The site poses a mixed chemical problem: nonpolar side chains lie beside basic residues, glutamines and stretches of loop, so a binder has to cover a greasy surface while accommodating the polar groups around it. The target is a VapC family toxin of a type II toxin-antitoxin system from Prosthecobacter sp., possibly a single domain of that protein. All structures and binding effects described here, however plausible, are computed predictions and not measurements.

Target sequence: MRYLLDSGILSDFIQARQPVMSRVVAAVRAGHVIGIGTPVLGEFIAGLMKSSDPARNLQRLNRKIGHLRLWSYDRSAAEAYGDVQNDLRTRGLLIQVIDMQTAAIAKALGNCVVVTKDSDFQRIPGLGIEDWSL

Starting binder sequence: MDFEYTRDFLEAIMEDLVEVIEESVKKNPKKRHLANEAKKLVSIFKDNYDSMSKESFDKLIAEFLELAEEFEKEDEE

In silico complex, binder last:
């Protein structure tokens, strides 16, 4: 199984918060693949540029996520994004672009669960979702 | 099962916890005992990974997760 962490869960993982840490450890021990999308990585890097020592904090970030798989927002994800965005638009629902991109990556990969504490992902049909903060 | 990947990932997770606790000790020195315990667990893991039984490995992981939980509780004080 592939587990794709959103920004909130990644933040909890980086801060060693429970129960996210126990769930990550259990998934790794079970042989599952845990990763993040390039849009979420970009969001975290942008946040680090505001800090007093961005180069040091980027080095720390790279160590903390170095064993996570990194999945690109590629052509297949962009095509899935079009389907997700159009479906939500026709239903009058609004979700942040980065969340739609995360869902699109998961759909393009297949056999992928989005790990999030944000209920907005429930609005996207055919998406496997788990909340590791519970 | 890719034990080398799993070992390296779990080691990195444990080292990250040590770093998080050590940063917190700068603000709250009473947490130093947690930092000492975290460093001890990392050292045991590294020294014994290749020779460790599954039972010993499971116990060490359980101790690590309990330490992470205790750190979170004390961080709220």
């Amino acid at each position: 199984m592939r587990y794709l962490l959103d920004s909130g869960i990644l933040s909890d993982f980086i801060q060693a918060r429970q129960p996210v840490m126990s769930r990550v450890v259990a998934a790794v021990r079970a042989g599952h693949v845990i990763g993040i999308g390039t849009p979420v990585l970009g969001e975290f890097i942008a946040g680090l540029m505001k800090s007093s020592d961005p180069a040091r904090n980027l080095q720390r970030l790279n160590r903390k996520i170095g064993h996570l798989r990194l999945w690109s927002y590629d052509r297949s994800a962009a095509e899935a994004y079009g389907d997700v965005q159009n479906d939500l638009r026709t239903r009058g629902l609004l979700i942040q672009v980065i969340d739609m991109q995360t869902a699109a990556i998961a759909k393009a990969l297949g056999n992928c669960v989005v790990v999030t504490k944000d209920s907005d992902f429930q609005r996207i049909p055919g998406l496997g979702i788990e909340d590791w903060s519970l | 099962m890719d034990f080398e990947y799993t070992r390296d990932f779990l080691e990195a997770i444990m080292e990250d916890l040590v770093e998080v606790i050590e940063e917190s000790v700068k603000k709250n020195p009473k947490k130093r005992h947690l930092a000492n315990e975290a460093k001890k667990l990392v050292s045991i893991f590294k020294d014994n990974y290749d020779s460790m039984s599954k039972e010993s490995f499971d116990k060490l992981i359980a101790e690590f997760l309990e330490l992470a939980e205790e750190f979170e509780k004390e961080d709220e004080e």

The binder is a 77-residue miniprotein that meets the target mainly through helices 1 and 3. Each design substitutes binder residues in the parent sequence, meaning the best sequence so far, and is compared with it.

The first design is D58→E + L65→I + E72→K, all in helix 3. D58 forms a salt bridge with target R29, L65 rests against target S22 and V25, and both L65 and E72 hydrogen-bond to target Q18. Following these substitutions, the complex is predicted to be less stable, and the parent sequence stays. No reliable binding arrangement emerges. Changing several contact residues together may unseat the helix, but their separate effects are unknown.

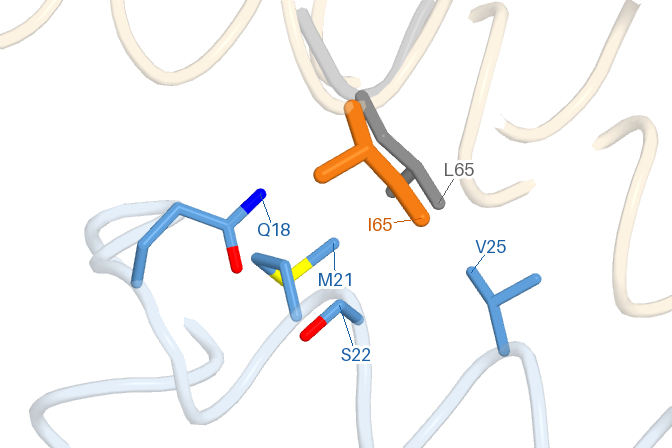
L65→I beside target Q18, M21, S22 and V25, with the old side chain gray, the new one orange and target residues blue. Throughout, dashed lines are the polar contacts of just the one model drawn; the text goes by what most predictions agree on, which may be fewer bonds.

D16→R reverses a charge in helix 1, where the aspartate lies against target K64. For this substitution, the model expects binding to hold, and the parent sequence is retained. The arginine hydrogen-bonds to the backbone of target F13 and I14, but binder E19 loses its salt bridges to target R60 and K64, and binder I13 leaves target F13. Gains and losses probably cancel.

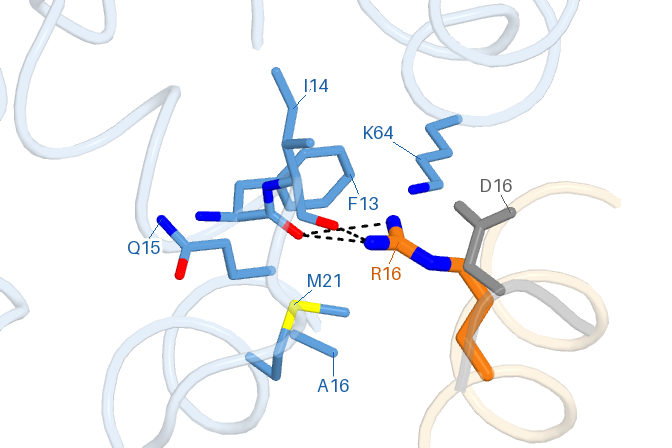
D16→R with target F13, I14, Q15, A16, M21 and K64.

Next comes F9→Y + L10→S + E69→N. In helix 1, F9 contacts target V28, H67 and L68, and L10 covers target V25 and V28; in helix 3, E69 touches target Q18. Here the prediction is that binding is down, so the design is dropped. Its placement on the target is uncertain. Hydroxyl groups on a nonpolar patch are a plausible cause, although no substitution is isolated.

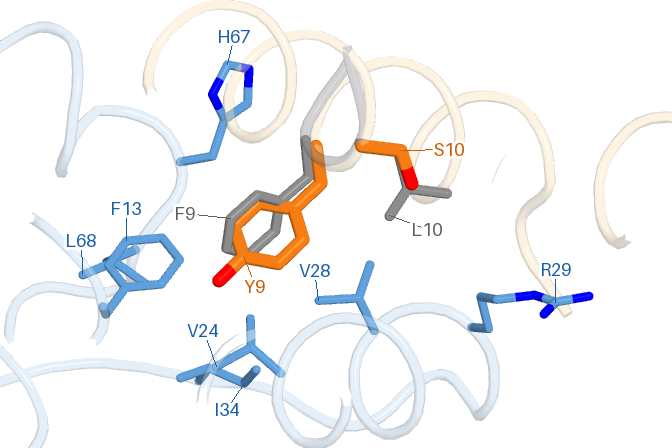
F9→Y and L10→S, overlaid on the parent pose, near target F13, V24, V28, R29, I34, H67 and L68.

A68→T alters a helix 3 alanine that sits against target Q18. With it in place, predicted binding stays level, and the alanine is kept. The threonine hydrogen-bonds to Q18, and binder L10 and L17 gain packing contacts. These gains appear to be offset as binder E19 and E23 lose their salt bridges to target R60 and binder I13 parts from target F13.

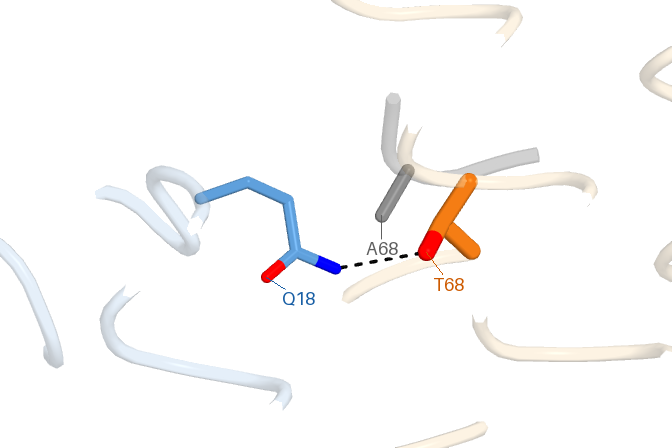
A68→T beside target Q18.

F9→M + V20→I + E72→H changes the phenylalanine on target V28, H67 and L68, a helix 1 valine that grazes target I14, Q15, A16 and K64, and the glutamate bonded to target Q18. Following this change, the modelled complex is equally stable, and the parent sequence stands. M9 keeps the same partners, I20 meets target Q15 and A16, and H72 hydrogen-bonds to their backbone. Methionine thus seems an adequate nonpolar replacement at position 9.

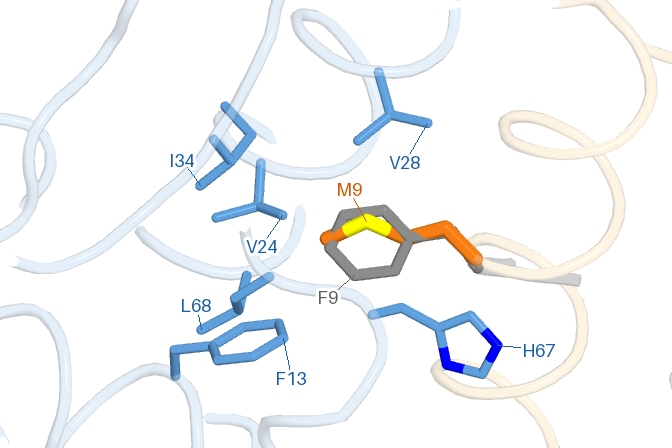
F9→M among target F13, V24, V28, I34, H67 and L68.

F9→W changes only the ring that contacts target V28, H67 and L68. For this design, the model expects binding to fall, and tryptophan is not adopted. The binder has no dependable placement. Since flexible methionine is accommodated here, the larger, rigid indole probably does not fit the space.

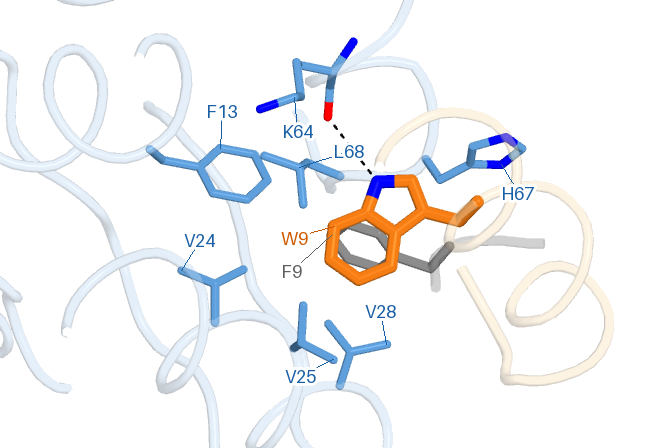
F9→W with target F13, V24, V25, V28, K64, H67 and L68.

In M1→S + F3→R + I61→M, the terminal M1 touches target G31, F3 has no lasting partner, and I61 in helix 3 only brushes target V25 and R29. The forecast is that binding is flat, leaving the parent sequence unchanged. Neither S1 nor R3 engages the target steadily, while M61 and binder L10 settle against R29. These look like minor exchanges at the edge of the site.

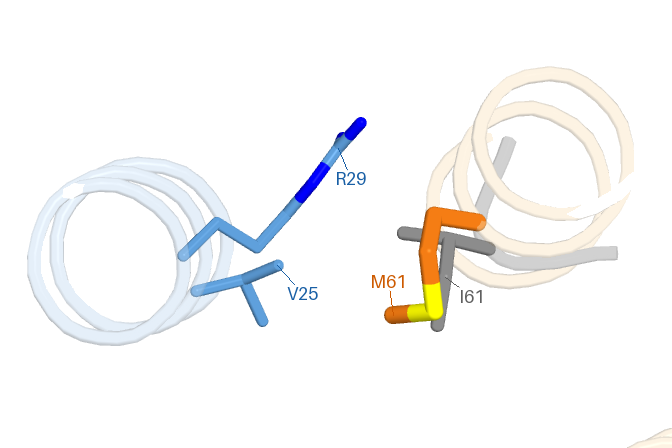
I61→M near target V25 and R29.

F57→L shrinks a helix 3 residue that makes only glancing contact with target R29. With the leucine in place, predicted binding rises, and this design becomes the parent sequence. L57 is just as marginal a contact. Binder L10 now lies against R29, but it also does so in earlier neutral designs, so the contacts do not explain the gain.

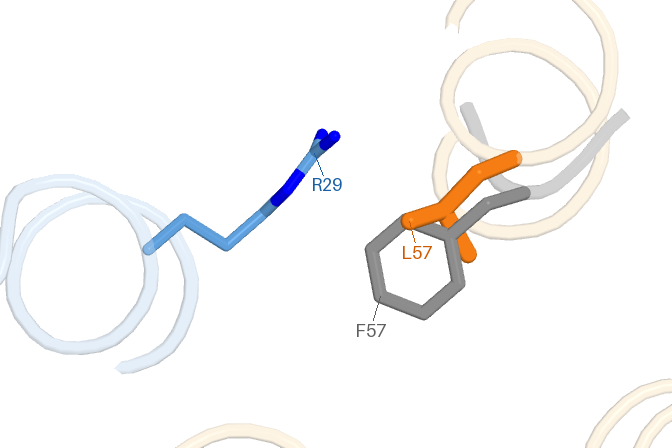
F57→L beside target R29.

Y5→F removes the helix 1 hydroxyl of a tyrosine that hydrogen-bonds to the backbone of target H67. Following this substitution, the computed complex is equally stable, and the tyrosine stays. F5 hardly reaches H67, while binder D16 gains a salt bridge with target K64. The hydrogen bond seems either to be worth little or to be compensated.

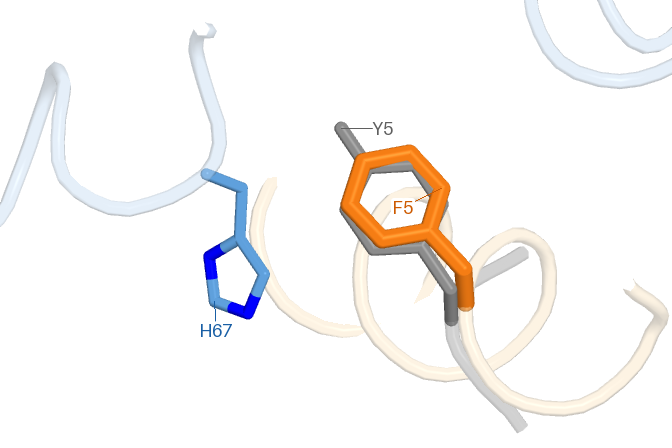
Y5→F beside target H67.

Y5→F + F9→A + L57→R + F64→Y combines removal of that hydroxyl with changes to F9, on target V28, H67 and L68, and to two helix 3 residues that skim target R29 and M21, respectively. For this combination, the model expects binding to fall sharply, and the design is discarded. No credible complex is obtained. Because Y5→F alone is neutral, suspicion falls on the others: A9 may leave a cavity, R57 may repel R29, and Y64 brings a hydroxyl toward a nonpolar residue.

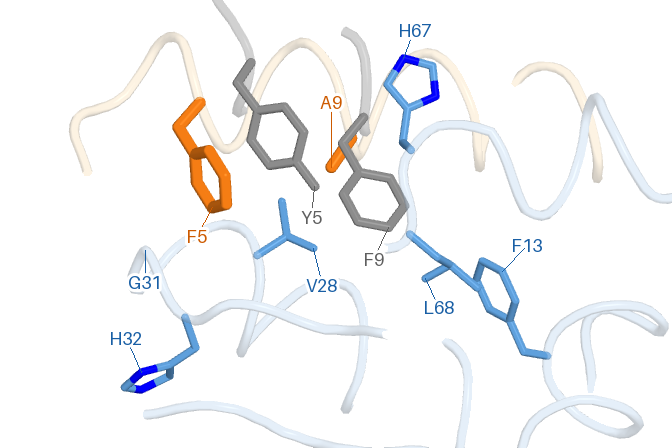
F9→A and Y5→F, overlaid on the parent pose, near target F13, V28, G31, H32, H67 and L68.

The next design is F9→M + A12→M + D16→G + E72→Y. F9 occupies its usual patch, A12 in helix 1 scarcely reaches target H67, D16 lies against target K64, and E72 bonds to target Q18. Here predicted binding is up by a large margin, and all four substitutions enter the parent sequence.

M9 adds target I34 to its partners, and M12 spreads across target F13 and the stretch from K64 to L68. G16 makes no steady contact, while Y72 meets target R17 and bonds to the backbone of target Q15. Binder Y5 shifts its hydrogen bond to the backbone of I34. Filling the space beside position 12 is an attractive explanation, particularly as F9→M also occurs in a neutral design, but no variant isolates it.

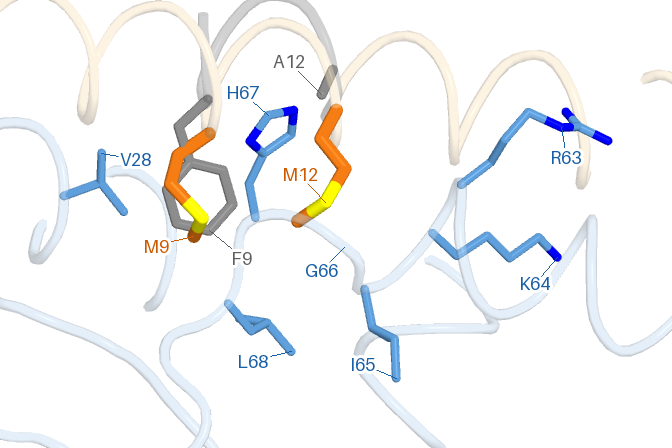
F9→M and A12→M against target V28, R63, K64, I65, G66, H67 and L68.

D8→N + L17→F + E23→D lies entirely in helix 1, where D8 touches target H67, L17 touches target A16, and E23 forms a salt bridge with target R60. With these substitutions in place, modelled binding rises, and all three are carried forward. N8 stays on H67, F17 reaches both A16 and target M21, and D23 has no steady partner. Binder Y72 now bonds to the backbone of A16, and binder K26 is no longer close to the like charge of target R56. Broader nonpolar coverage and reduced repulsion may both contribute.

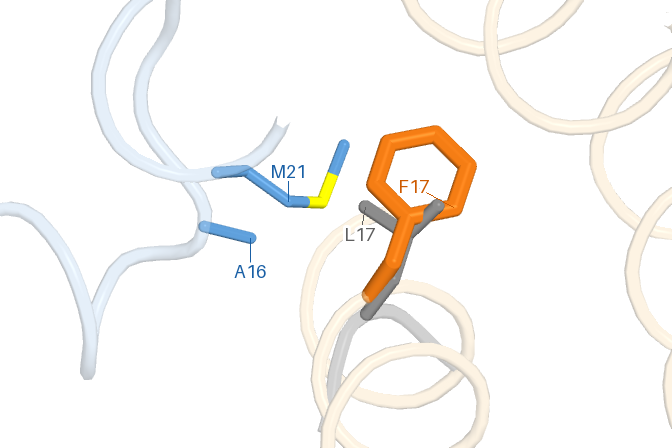
L17→F beside target A16 and M21.

N8→S + F17→M + V20→H replaces the asparagine on target H67, the ring on target A16 and M21, and the valine on target Q15 and A16. Following these substitutions, the predicted complex is much less stable, and the parent sequence is kept. S8 still touches H67, but M17 retains only M21 and H20 only A16. Binder F64 and L65 also lose target M21 and S22, respectively. Poorer packing in this region is a likely cause, despite new contacts with target V24 and R29.

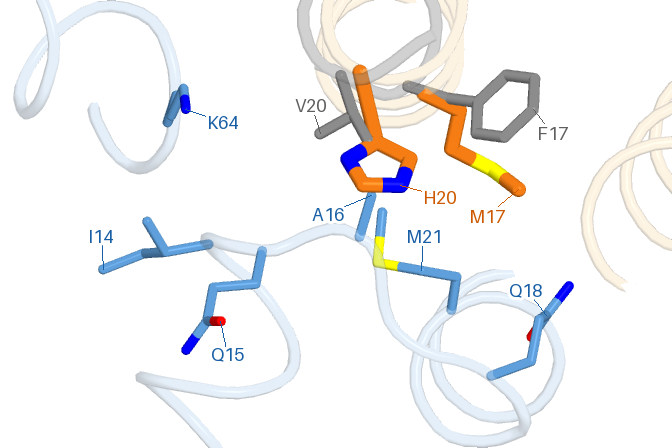
V20→H and F17→M near target I14, Q15, A16, Q18, M21 and K64.

E69→D shortens a helix 3 side chain that now has no regular target contact. For this substitution, the model expects binding to hold, and the glutamate remains. D69 hydrogen-bonds to target Q18, and binder E19 and D23 form salt bridges with target R60. Such polar contacts may yield little because they compete with water.

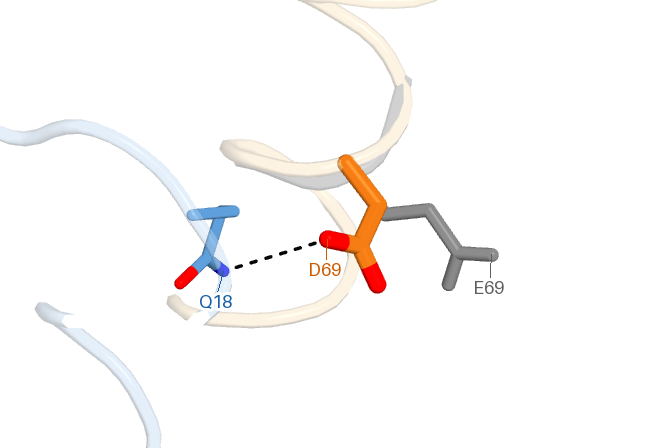
E69→D beside target Q18.

N8→T changes the helix 1 asparagine that rests on target H67. The prediction is that binding is down, so the asparagine is retained. T8 keeps only a faint contact with H67. The short, β-branched side chain may cover the histidine poorly, and it is generally less suited to a helix.

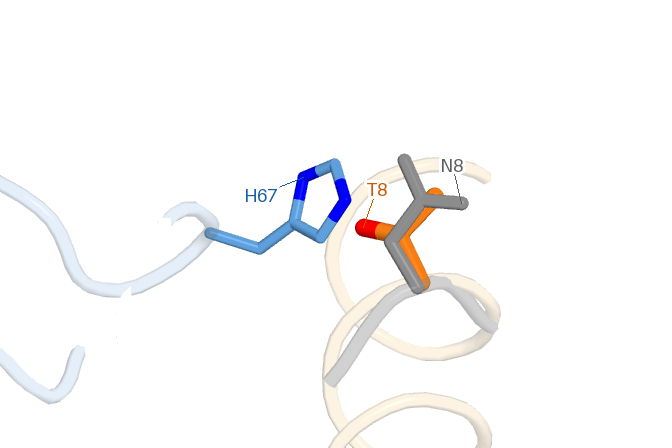
N8→T beside target H67.

E76→A removes a charge from the binder's C-terminal loop, which makes no steady target contact at this position. With the alanine in place, computed binding stays level, and the parent sequence is unchanged. A76 is equally detached, which probably explains the indifference.

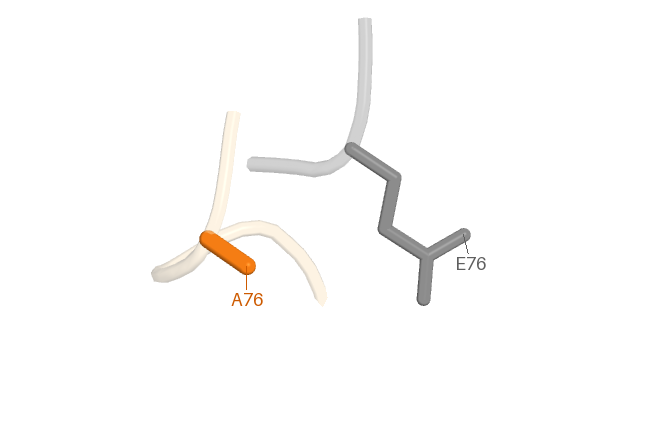
E76→A, with the parent binder overlaid on the new pose and no target residue close enough to draw.

F17→Y adds a hydroxyl to the helix 1 ring that covers target A16 and M21. Following this substitution, the complex is predicted to be far less stable, and phenylalanine is kept. Y17 has the same partners, and binder E19 even gains a salt bridge with target R60, so the contacts do not account for the loss. The hydroxyl may be crowded, or buried without a hydrogen-bonding partner.

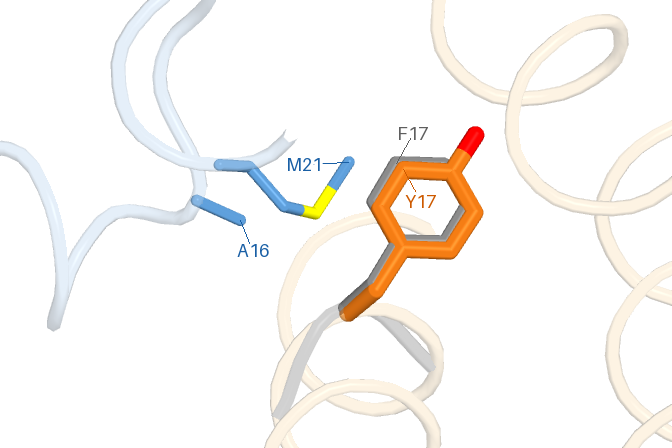
F17→Y beside target A16 and M21.

The best design overall carries D8→N + F9→M + A12→M + D16→G + L17→F + E23→D + F57→L + E72→Y. Its interface is modelled with confidence, and its predicted binding is far better than that of the starting binder.

Final binder sequence: MDFEYTRNMLEMIMEGFVEVIEDSVKKNPKKRHLANEAKKLVSIFKDNYDSMSKESLDKLIAEFLELAEEFYKEDEE

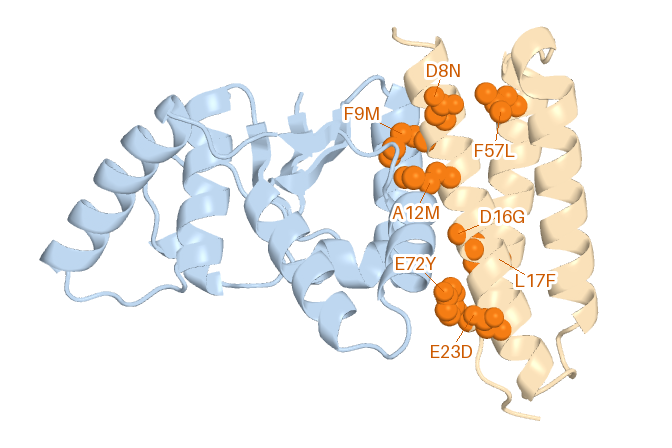
The final complex, with the target pale blue, the binder pale orange and side chains that differ from the start as orange spheres.

For this target, the predictions favor a well-fitted nonpolar face on binder helix 1. Position 9 suits methionine or phenylalanine against target V28, H67 and L68. Methionine at 12 spans target F13 and K64 to H67, although its benefit is seen only in combination. Position 17 calls for a nonpolar side chain on target A16 and M21, with phenylalanine strongly preferred to tyrosine. Binder L10, I13, V20, F64 and L65 complete the nonpolar surface.

Around that surface, the predictions favor asparagine over threonine at 8, beside target H67, and leucine over phenylalanine at 57. In the best design, binder Y5 and Y72 hydrogen-bond to the target backbone, binder E19 pairs with target R63 and K64, and binder D58 with target R29. Extra polar contacts to target Q18 or R60 bring no net predicted gain. The substitutions to avoid are tryptophan at 9, tyrosine at 17 and threonine at 8, and, on weaker evidence from combined designs, those that shrink or add polarity to the nonpolar residues at 9, 10 and 20.